Engineer: The target is a response regulator from Actinoplanes, possibly just one domain: MADILVAENVLDLQDVLRRLFQRARHEVRVTGNGTDTLEQALEQAPDLLVMNPALPEIDGLEVCRRLRADLRTRDVPILILSVHQYPAEKDAARQAGADEYLGKPFHPAELLSRARVLLARNTG

The starting binder is a nanobody: QVQLQESGGGLVQAGGSLRLSCAASGNTSSILIIGWYRQAPGKEREFVAGIIFEFDRYADSVKGRFTISRDNAKNTVYLQMNSLKPEDTAVYYCAARTWYSPDSYWGQGTQVTVSS

Predicted complex (target, then binder):
Amino acid sequence: MADILVAENVLDLQDVLRRLFQRARHEVRVTGNGTDTLEQALEQAPDLLVMNPALPEIDGLEVCRRLRADLRTRDVPILILSVHQYPAEKDAARQAGADEYLGKPFHPAELLSRARVLLARNTG
Amino acid sequence: QVQLQESGGGLVQAGGSLRLSCAASGNTSSILIIGWYRQAPGKEREFVAGIIFEFDRYADSVKGRFTISRDNAKNTVYLQMNSLKPEDTAVYYCAARTWYSPDSYWGQGTQVTVSS
């Protein structure tokens, strides 16, 4: 069981992501913009952040940079979910501090598998 | 690049059943959400039912009476409407959203009329 923060501004997808991780027996917090994502992560560092990089207010790559700059959150695993599939976008996410990048469209099983790997890093 | 075409509407007596079909064509692999909305005369279009991944959702007013389903081999989504009431009278629209745009694709609508 882990604490997962899901940052996604498309509300139907946000709800489905929450339900997918809850069915996998995780505790889930959801946010719809970068400001709330940063605030909630800094208040209580999640075990995993799953994030759309195209968040309103503060964009997701800037959220990554700020989390990496703060001692409370600099080791939080970050999984980016994005429609962008070009190498430059992947490289920008990695340089901002993301650990994994999963392209949309994706299958739910692939998301859960990637999340499991990232969560295992924290215990090892 | 997604086209939606509804069928199956008609006139039915209260308590009856009707099944609507929505055939999707074009770039159907891009669809994230597909479902049904309805609009009664003089009212705003309202959500009825939808599918995203393996999850279905229903408006409170239709829970227990309507069932959404799909046949992926035919790229078709169905709305089974049971225990129909006069207040279900509306034009029913199939709608889809893709992974790539917040904008919805809409069909032309099919009329459902439930008489007393």

How does it sit, numbering each chain sequentially?

Analyst: All structures and binding effects here are computed predictions, not measurements. In the binder's CDR2 loop, Ile52, Phe53 and Phe55 cover a helical patch around target Leu13, Val16 and Leu20. In CDR3, Trp99 and Tyr100 rest on target loops around Pro105. Binder Glu54 forms a salt bridge with target Arg23, while binder Arg57 and Arg97 pair with target Asp12.

Engineer: With that binder as the template, does swapping phenylalanine 53 to asparagine gain or lose affinity?

Analyst: It is predicted to lose a great deal. Phe53 lies against target Val16, Leu20, Phe106 and Pro108, and the candidate has no reliable pose. A small polar amide probably cannot cover that greasy patch.

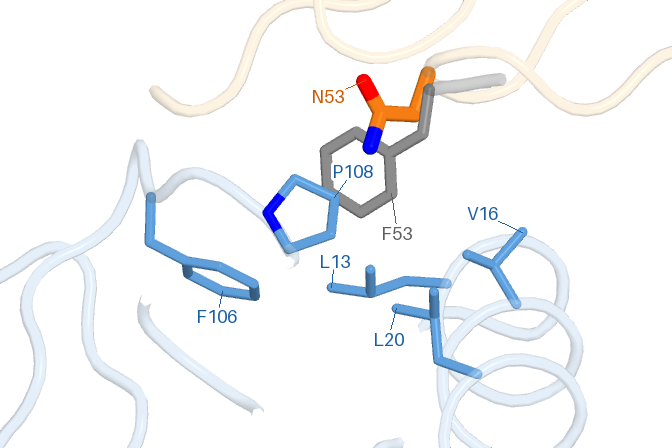
Phenylalanine 53 to asparagine, overlaid on the template's pose, with the old side chain gray, the new one orange and target residues including Val16 and Phe106 blue. The close-ups each come from a single predicted structure, whose polar contacts are dashed; the text counts only contacts that most of the models share.

Engineer: Is phenylalanine 55 to methionine harmful or helpful?

Analyst: Very harmful, by prediction. The ring contacts target Val16, Arg19, Leu20 and Arg23, whereas methionine leaves the binder's placement uncertain. Methionine is hydrophobic too, so the ring's flat, rigid shape may matter.

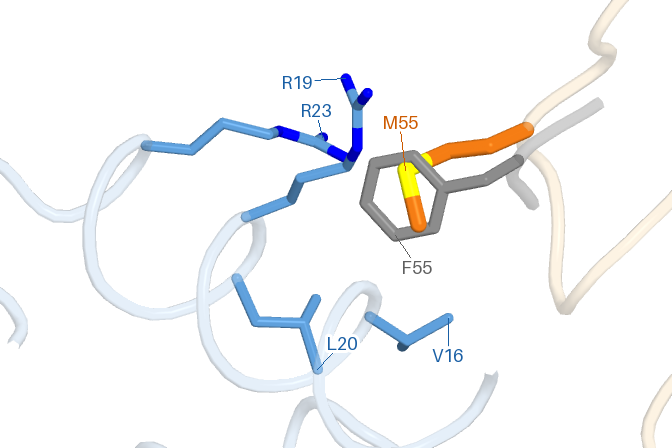
Phenylalanine 55 to methionine, beside target Val16, Arg19, Leu20 and Arg23.

Engineer: Does phenylalanine 55 to serine retain less affinity than the template?

Analyst: Yes, far less is expected, and no clear pose emerges. Serine is presumably too short and polar to replace the ring along the target helix.

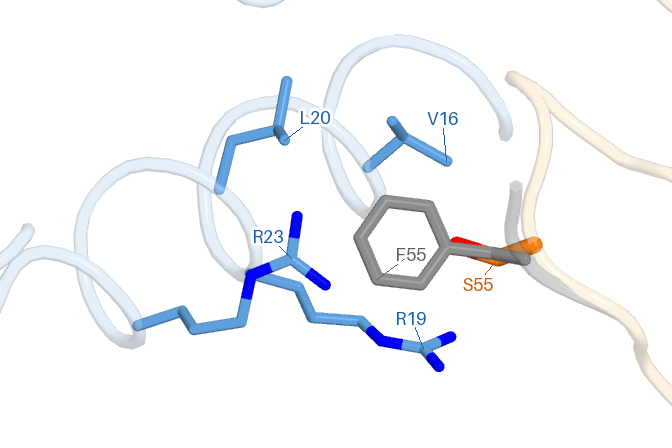
Phenylalanine 55 to serine, overlaid on the template's pose near target Val16 and Leu20.

Engineer: Does arginine 97 to serine with tyrosine 100 to arginine gain or lose affinity?

Analyst: A large loss is predicted, with no dependable pose. The swaps remove both a charge paired with target Asp12 and a ring on target Val83 and Pro105, so this candidate cannot separate their costs.

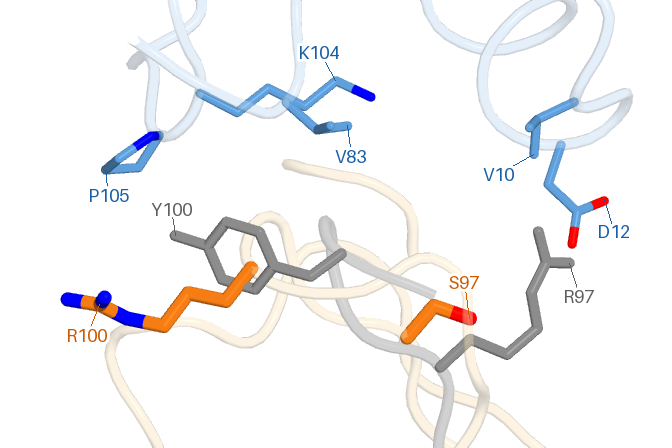
Arginine 97 to serine and tyrosine 100 to arginine, with target Asp12, Val83 and Pro105.

Engineer: Is arginine 97 to leucine harmful or helpful?

Analyst: Harmful, as modelled, and the pose becomes uncertain. Leucine cannot make arginine's salt bridge to target Asp12, which suggests the positive charge is useful.

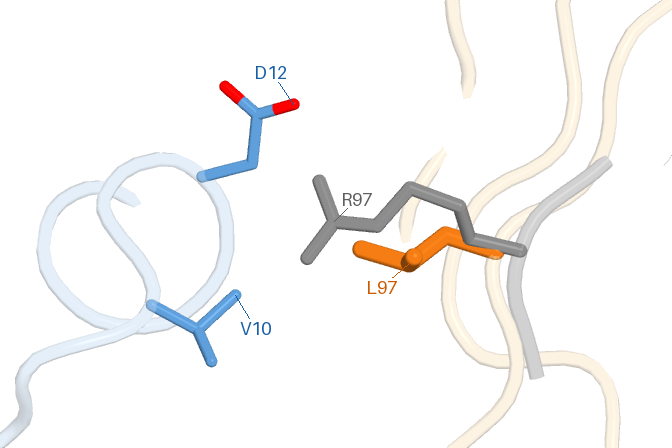
Arginine 97 to leucine, near target Val10 and Asp12.

Engineer: Does tyrosine 100 to leucine retain less affinity?

Analyst: Yes, it is predicted to retain less, and the candidate cannot be placed reliably. Branched leucine may fit target Val83 and Pro105 less well than a broad ring.

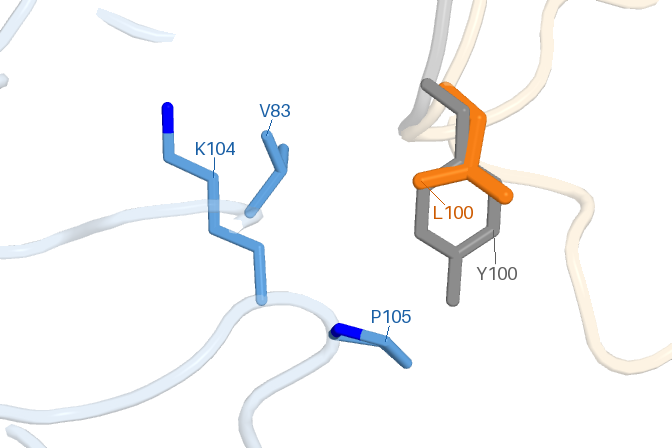
Tyrosine 100 to leucine, near target Val83, Lys104 and Pro105.

Engineer: Which way does affinity move with phenylalanine 55 to tyrosine plus arginine 97 to threonine?

Analyst: Steeply down, in the prediction, with no settled pose. Tyrosine adds a hydroxyl to the ring against the target helix, and threonine gives up the salt bridge to target Asp12. Either could contribute.

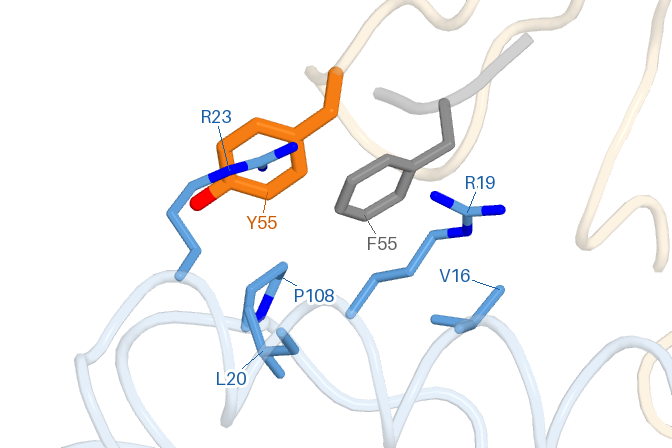
Phenylalanine 55 to tyrosine, with target Val16, Arg19, Leu20 and Arg23.

Engineer: Does phenylalanine 53 to methionine with phenylalanine 55 to glutamate help or harm?

Analyst: It is predicted to harm badly, leaving the pose unresolved. Both rings over target Val16 and Leu20 are gone, and burying glutamate's charge there would probably be costly.

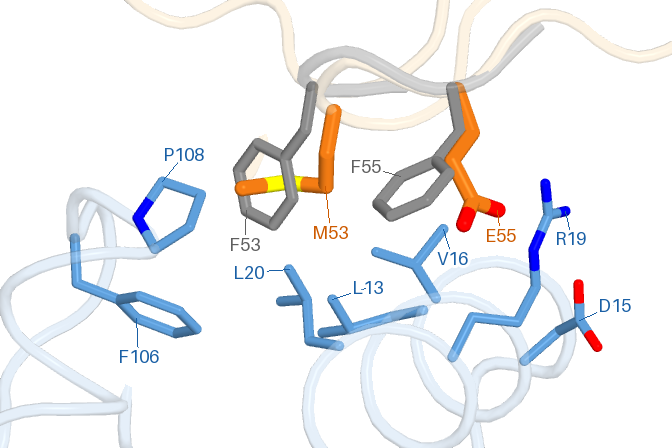
Phenylalanine 53 to methionine and phenylalanine 55 to glutamate, overlaid on the template's pose by target Val16 and Leu20.

Engineer: Does isoleucine 52 to valine with phenylalanine 53 to histidine retain less affinity?

Analyst: Yes, far less by computation, with no trustworthy placement. Valine shortens a side chain touching target Asp12, Leu13 and Val16, while histidine offers a smaller, more polar ring. Together they may thin the hydrophobic contact.

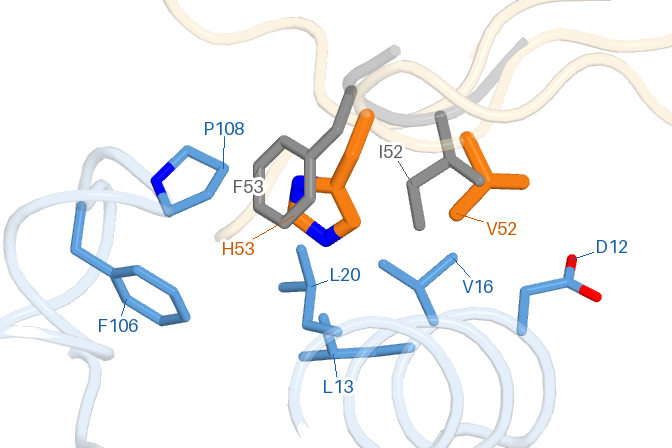
Isoleucine 52 to valine and phenylalanine 53 to histidine, overlaid on the template's pose by target Leu13, Val16 and Phe106.

Engineer: Is isoleucine 52 to valine with phenylalanine 55 to glutamate a gain or a loss?

Analyst: A large predicted loss, without a clear pose. Glutamate might in principle pair with target Arg19 or Arg23, but that apparently cannot offset losing the ring and trimming binder Ile52.

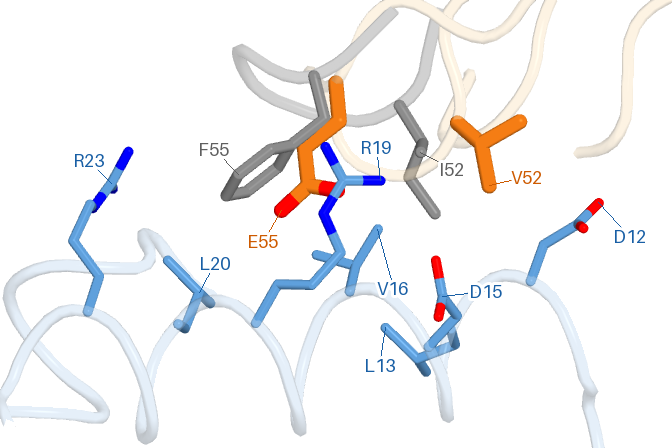
Isoleucine 52 to valine and phenylalanine 55 to glutamate, overlaid on the template's pose by target Val16, Arg19 and Arg23.

Engineer: Is isoleucine 33 to tyrosine with glutamate 54 to aspartate harmful or helpful?

Analyst: Helpful, by prediction, and this becomes the template. The shorter Asp54 keeps the salt bridge to target Arg23. Tyr33 only grazes target Asp12, where isoleucine made fuller contact, and binder Leu32 takes over from Ile52 against target Leu13. The loops may settle better, but neither swap can be credited alone.

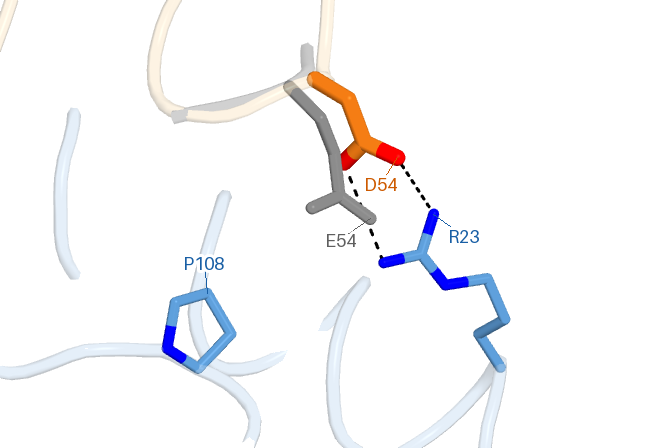
Glutamate 54 to aspartate, with target Arg23 and Pro108.

Engineer: Does phenylalanine 55 to leucine with arginine 57 to histidine retain less affinity than this template?

Analyst: Yes, far less is predicted, and the pose is uncertain. Leucine offers the target helix less surface, and mostly neutral histidine is probably a poorer partner for target Asp12.

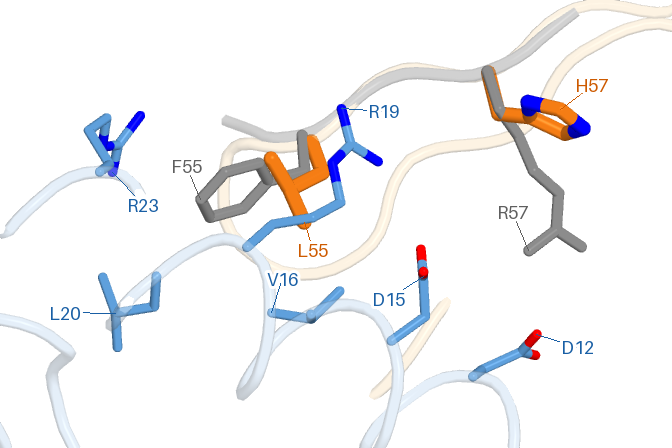
Phenylalanine 55 to leucine and arginine 57 to histidine, overlaid on the template's pose by target Asp12, Val16 and Arg19.

Engineer: On this template, does tyrosine 100 to leucine gain or lose affinity?

Analyst: It is expected to lose heavily. Tyrosine rests on target Val83, while leucine makes no lasting target contact, perhaps for lack of reach.

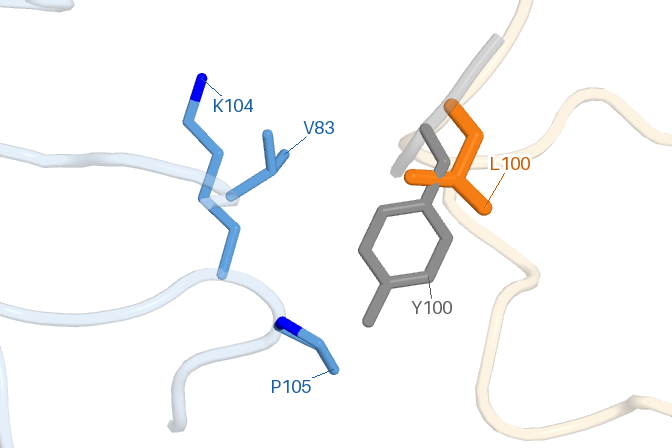
Tyrosine 100 to leucine, beside target Val83, Lys104 and Pro105.

Engineer: Is tyrosine 100 to phenylalanine harmful or helpful?

Analyst: Neither, as modelled, so Tyr100 stays. Phenylalanine keeps the contact with target Val83 and also meets Pro105, suggesting that the ring matters and the hydroxyl is dispensable.

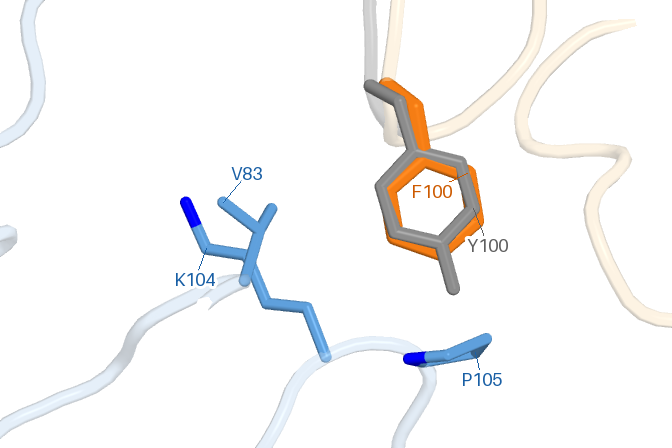
Tyrosine 100 to phenylalanine, beside target Val83, Lys104 and Pro105.

Engineer: Does phenylalanine 53 to asparagine retain less affinity on this template?

Analyst: Yes, again far less by prediction. Without the ring on target Val16, Phe106 and Pro108, no convincing pose appears, so the need for hydrophobic bulk seems to persist.

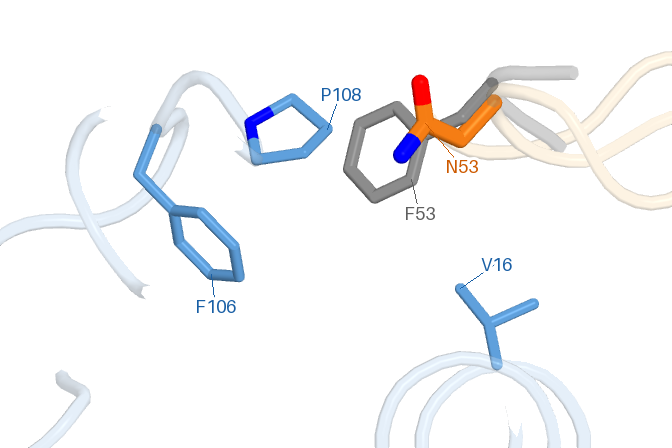
Phenylalanine 53 to asparagine, overlaid on the template's pose by target Val16, Phe106 and Pro108.

Engineer: Does serine 29 to methionine gain or lose affinity?

Analyst: Likely neither; predicted affinity holds, and Ser29 stays. Both side chains merely brush target Pro105, so the extra length seems to find little to grip.

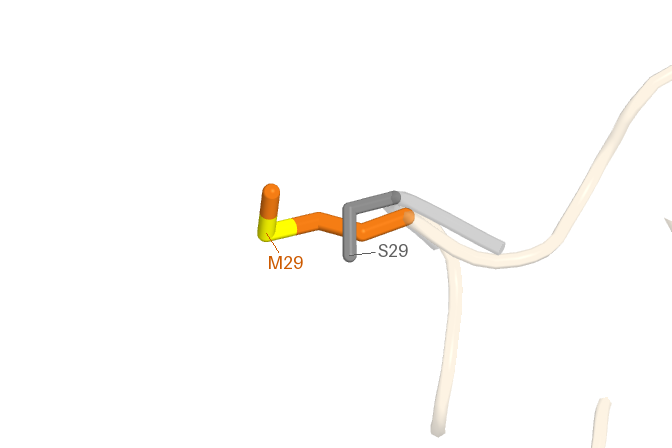
Serine 29 to methionine, with no target residue close enough to draw.

Engineer: Is phenylalanine 53 to tryptophan harmful or helpful?

Analyst: Helpful, in the prediction, and it joins the template. Tryptophan meets the same target residues, Val16, Phe106 and Pro108, and its larger double ring probably covers them more fully.

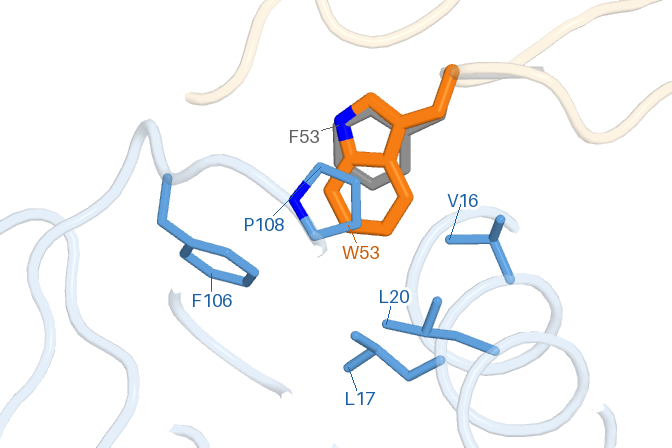
Phenylalanine 53 to tryptophan, among target Val16, Leu17, Leu20, Phe106 and Pro108.

Engineer: Does serine 104 to tyrosine retain less affinity?

Analyst: No, it is predicted to hold more, and the template takes it on. Neither side chain steadily contacts the target, though binder Trp53 now reaches target Leu17. The effect may be indirect, but the contacts don't show how.

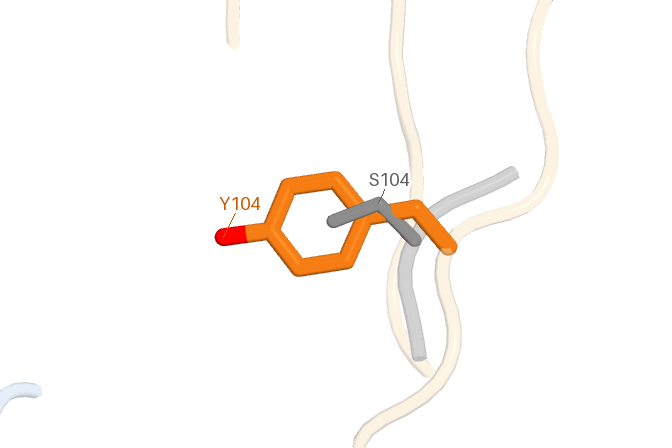
Binder serine 104 to tyrosine, with no target residue near enough to show.

Engineer: Does threonine 28 to isoleucine gain or lose affinity?

Analyst: Computed affinity is about the same, so Thr28 stays. Neither residue has a stable target contact, which probably explains the indifference.

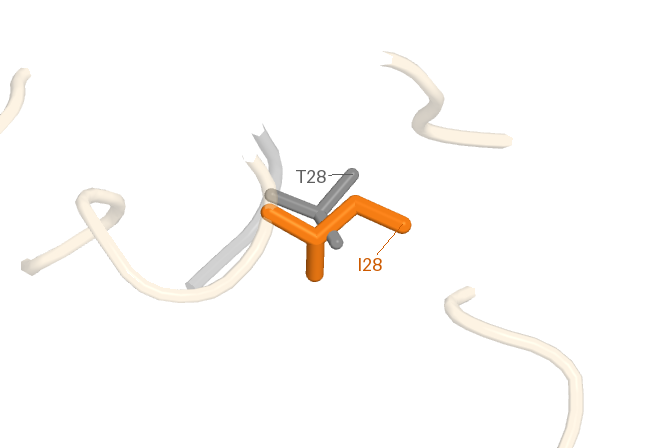
Threonine 28 to isoleucine, with no target residue within drawing range.

Engineer: Which design is best overall?

Analyst: The one carrying Tyr33, Trp53, Asp54 and Tyr104, which has a confidently modelled interface and is predicted to bind far better than the start: QVQLQESGGGLVQAGGSLRLSCAASGNTSSILYIGWYRQAPGKEREFVAGIIWDFDRYADSVKGRFTISRDNAKNTVYLQMNSLKPEDTAVYYCAARTWYSPDYYWGQGTQVTVSS

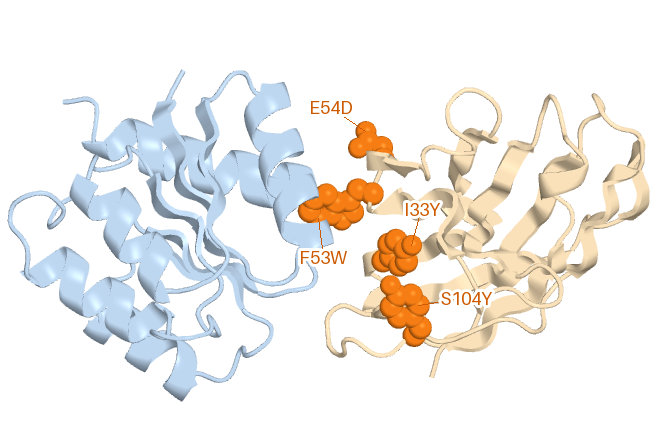
The final complex, with the target pale blue, the binder pale orange and side chains that differ from the start as orange spheres.

Engineer: What does this target want from a binder?

Analyst: The predictions favor aromatic rings flanked by salt bridges. Binder position 53 does best with tryptophan, against target Val16, Leu17, Phe106 and Pro108. Position 55 favors phenylalanine along target Val16, Arg19, Leu20 and Arg23, and position 100 takes tyrosine or phenylalanine on target Val83. Binder Leu32, Ile52 and Trp99 add packing, though no candidate isolates their contributions.

The favored charges are an acid at binder position 54 for target Arg23 and arginine at 97 for target Asp12. Away from direct contact, binder Tyr104 is also preferred. The predictions argue against putting small polar or aliphatic side chains in place of the interface rings, and against removing the charge at 97.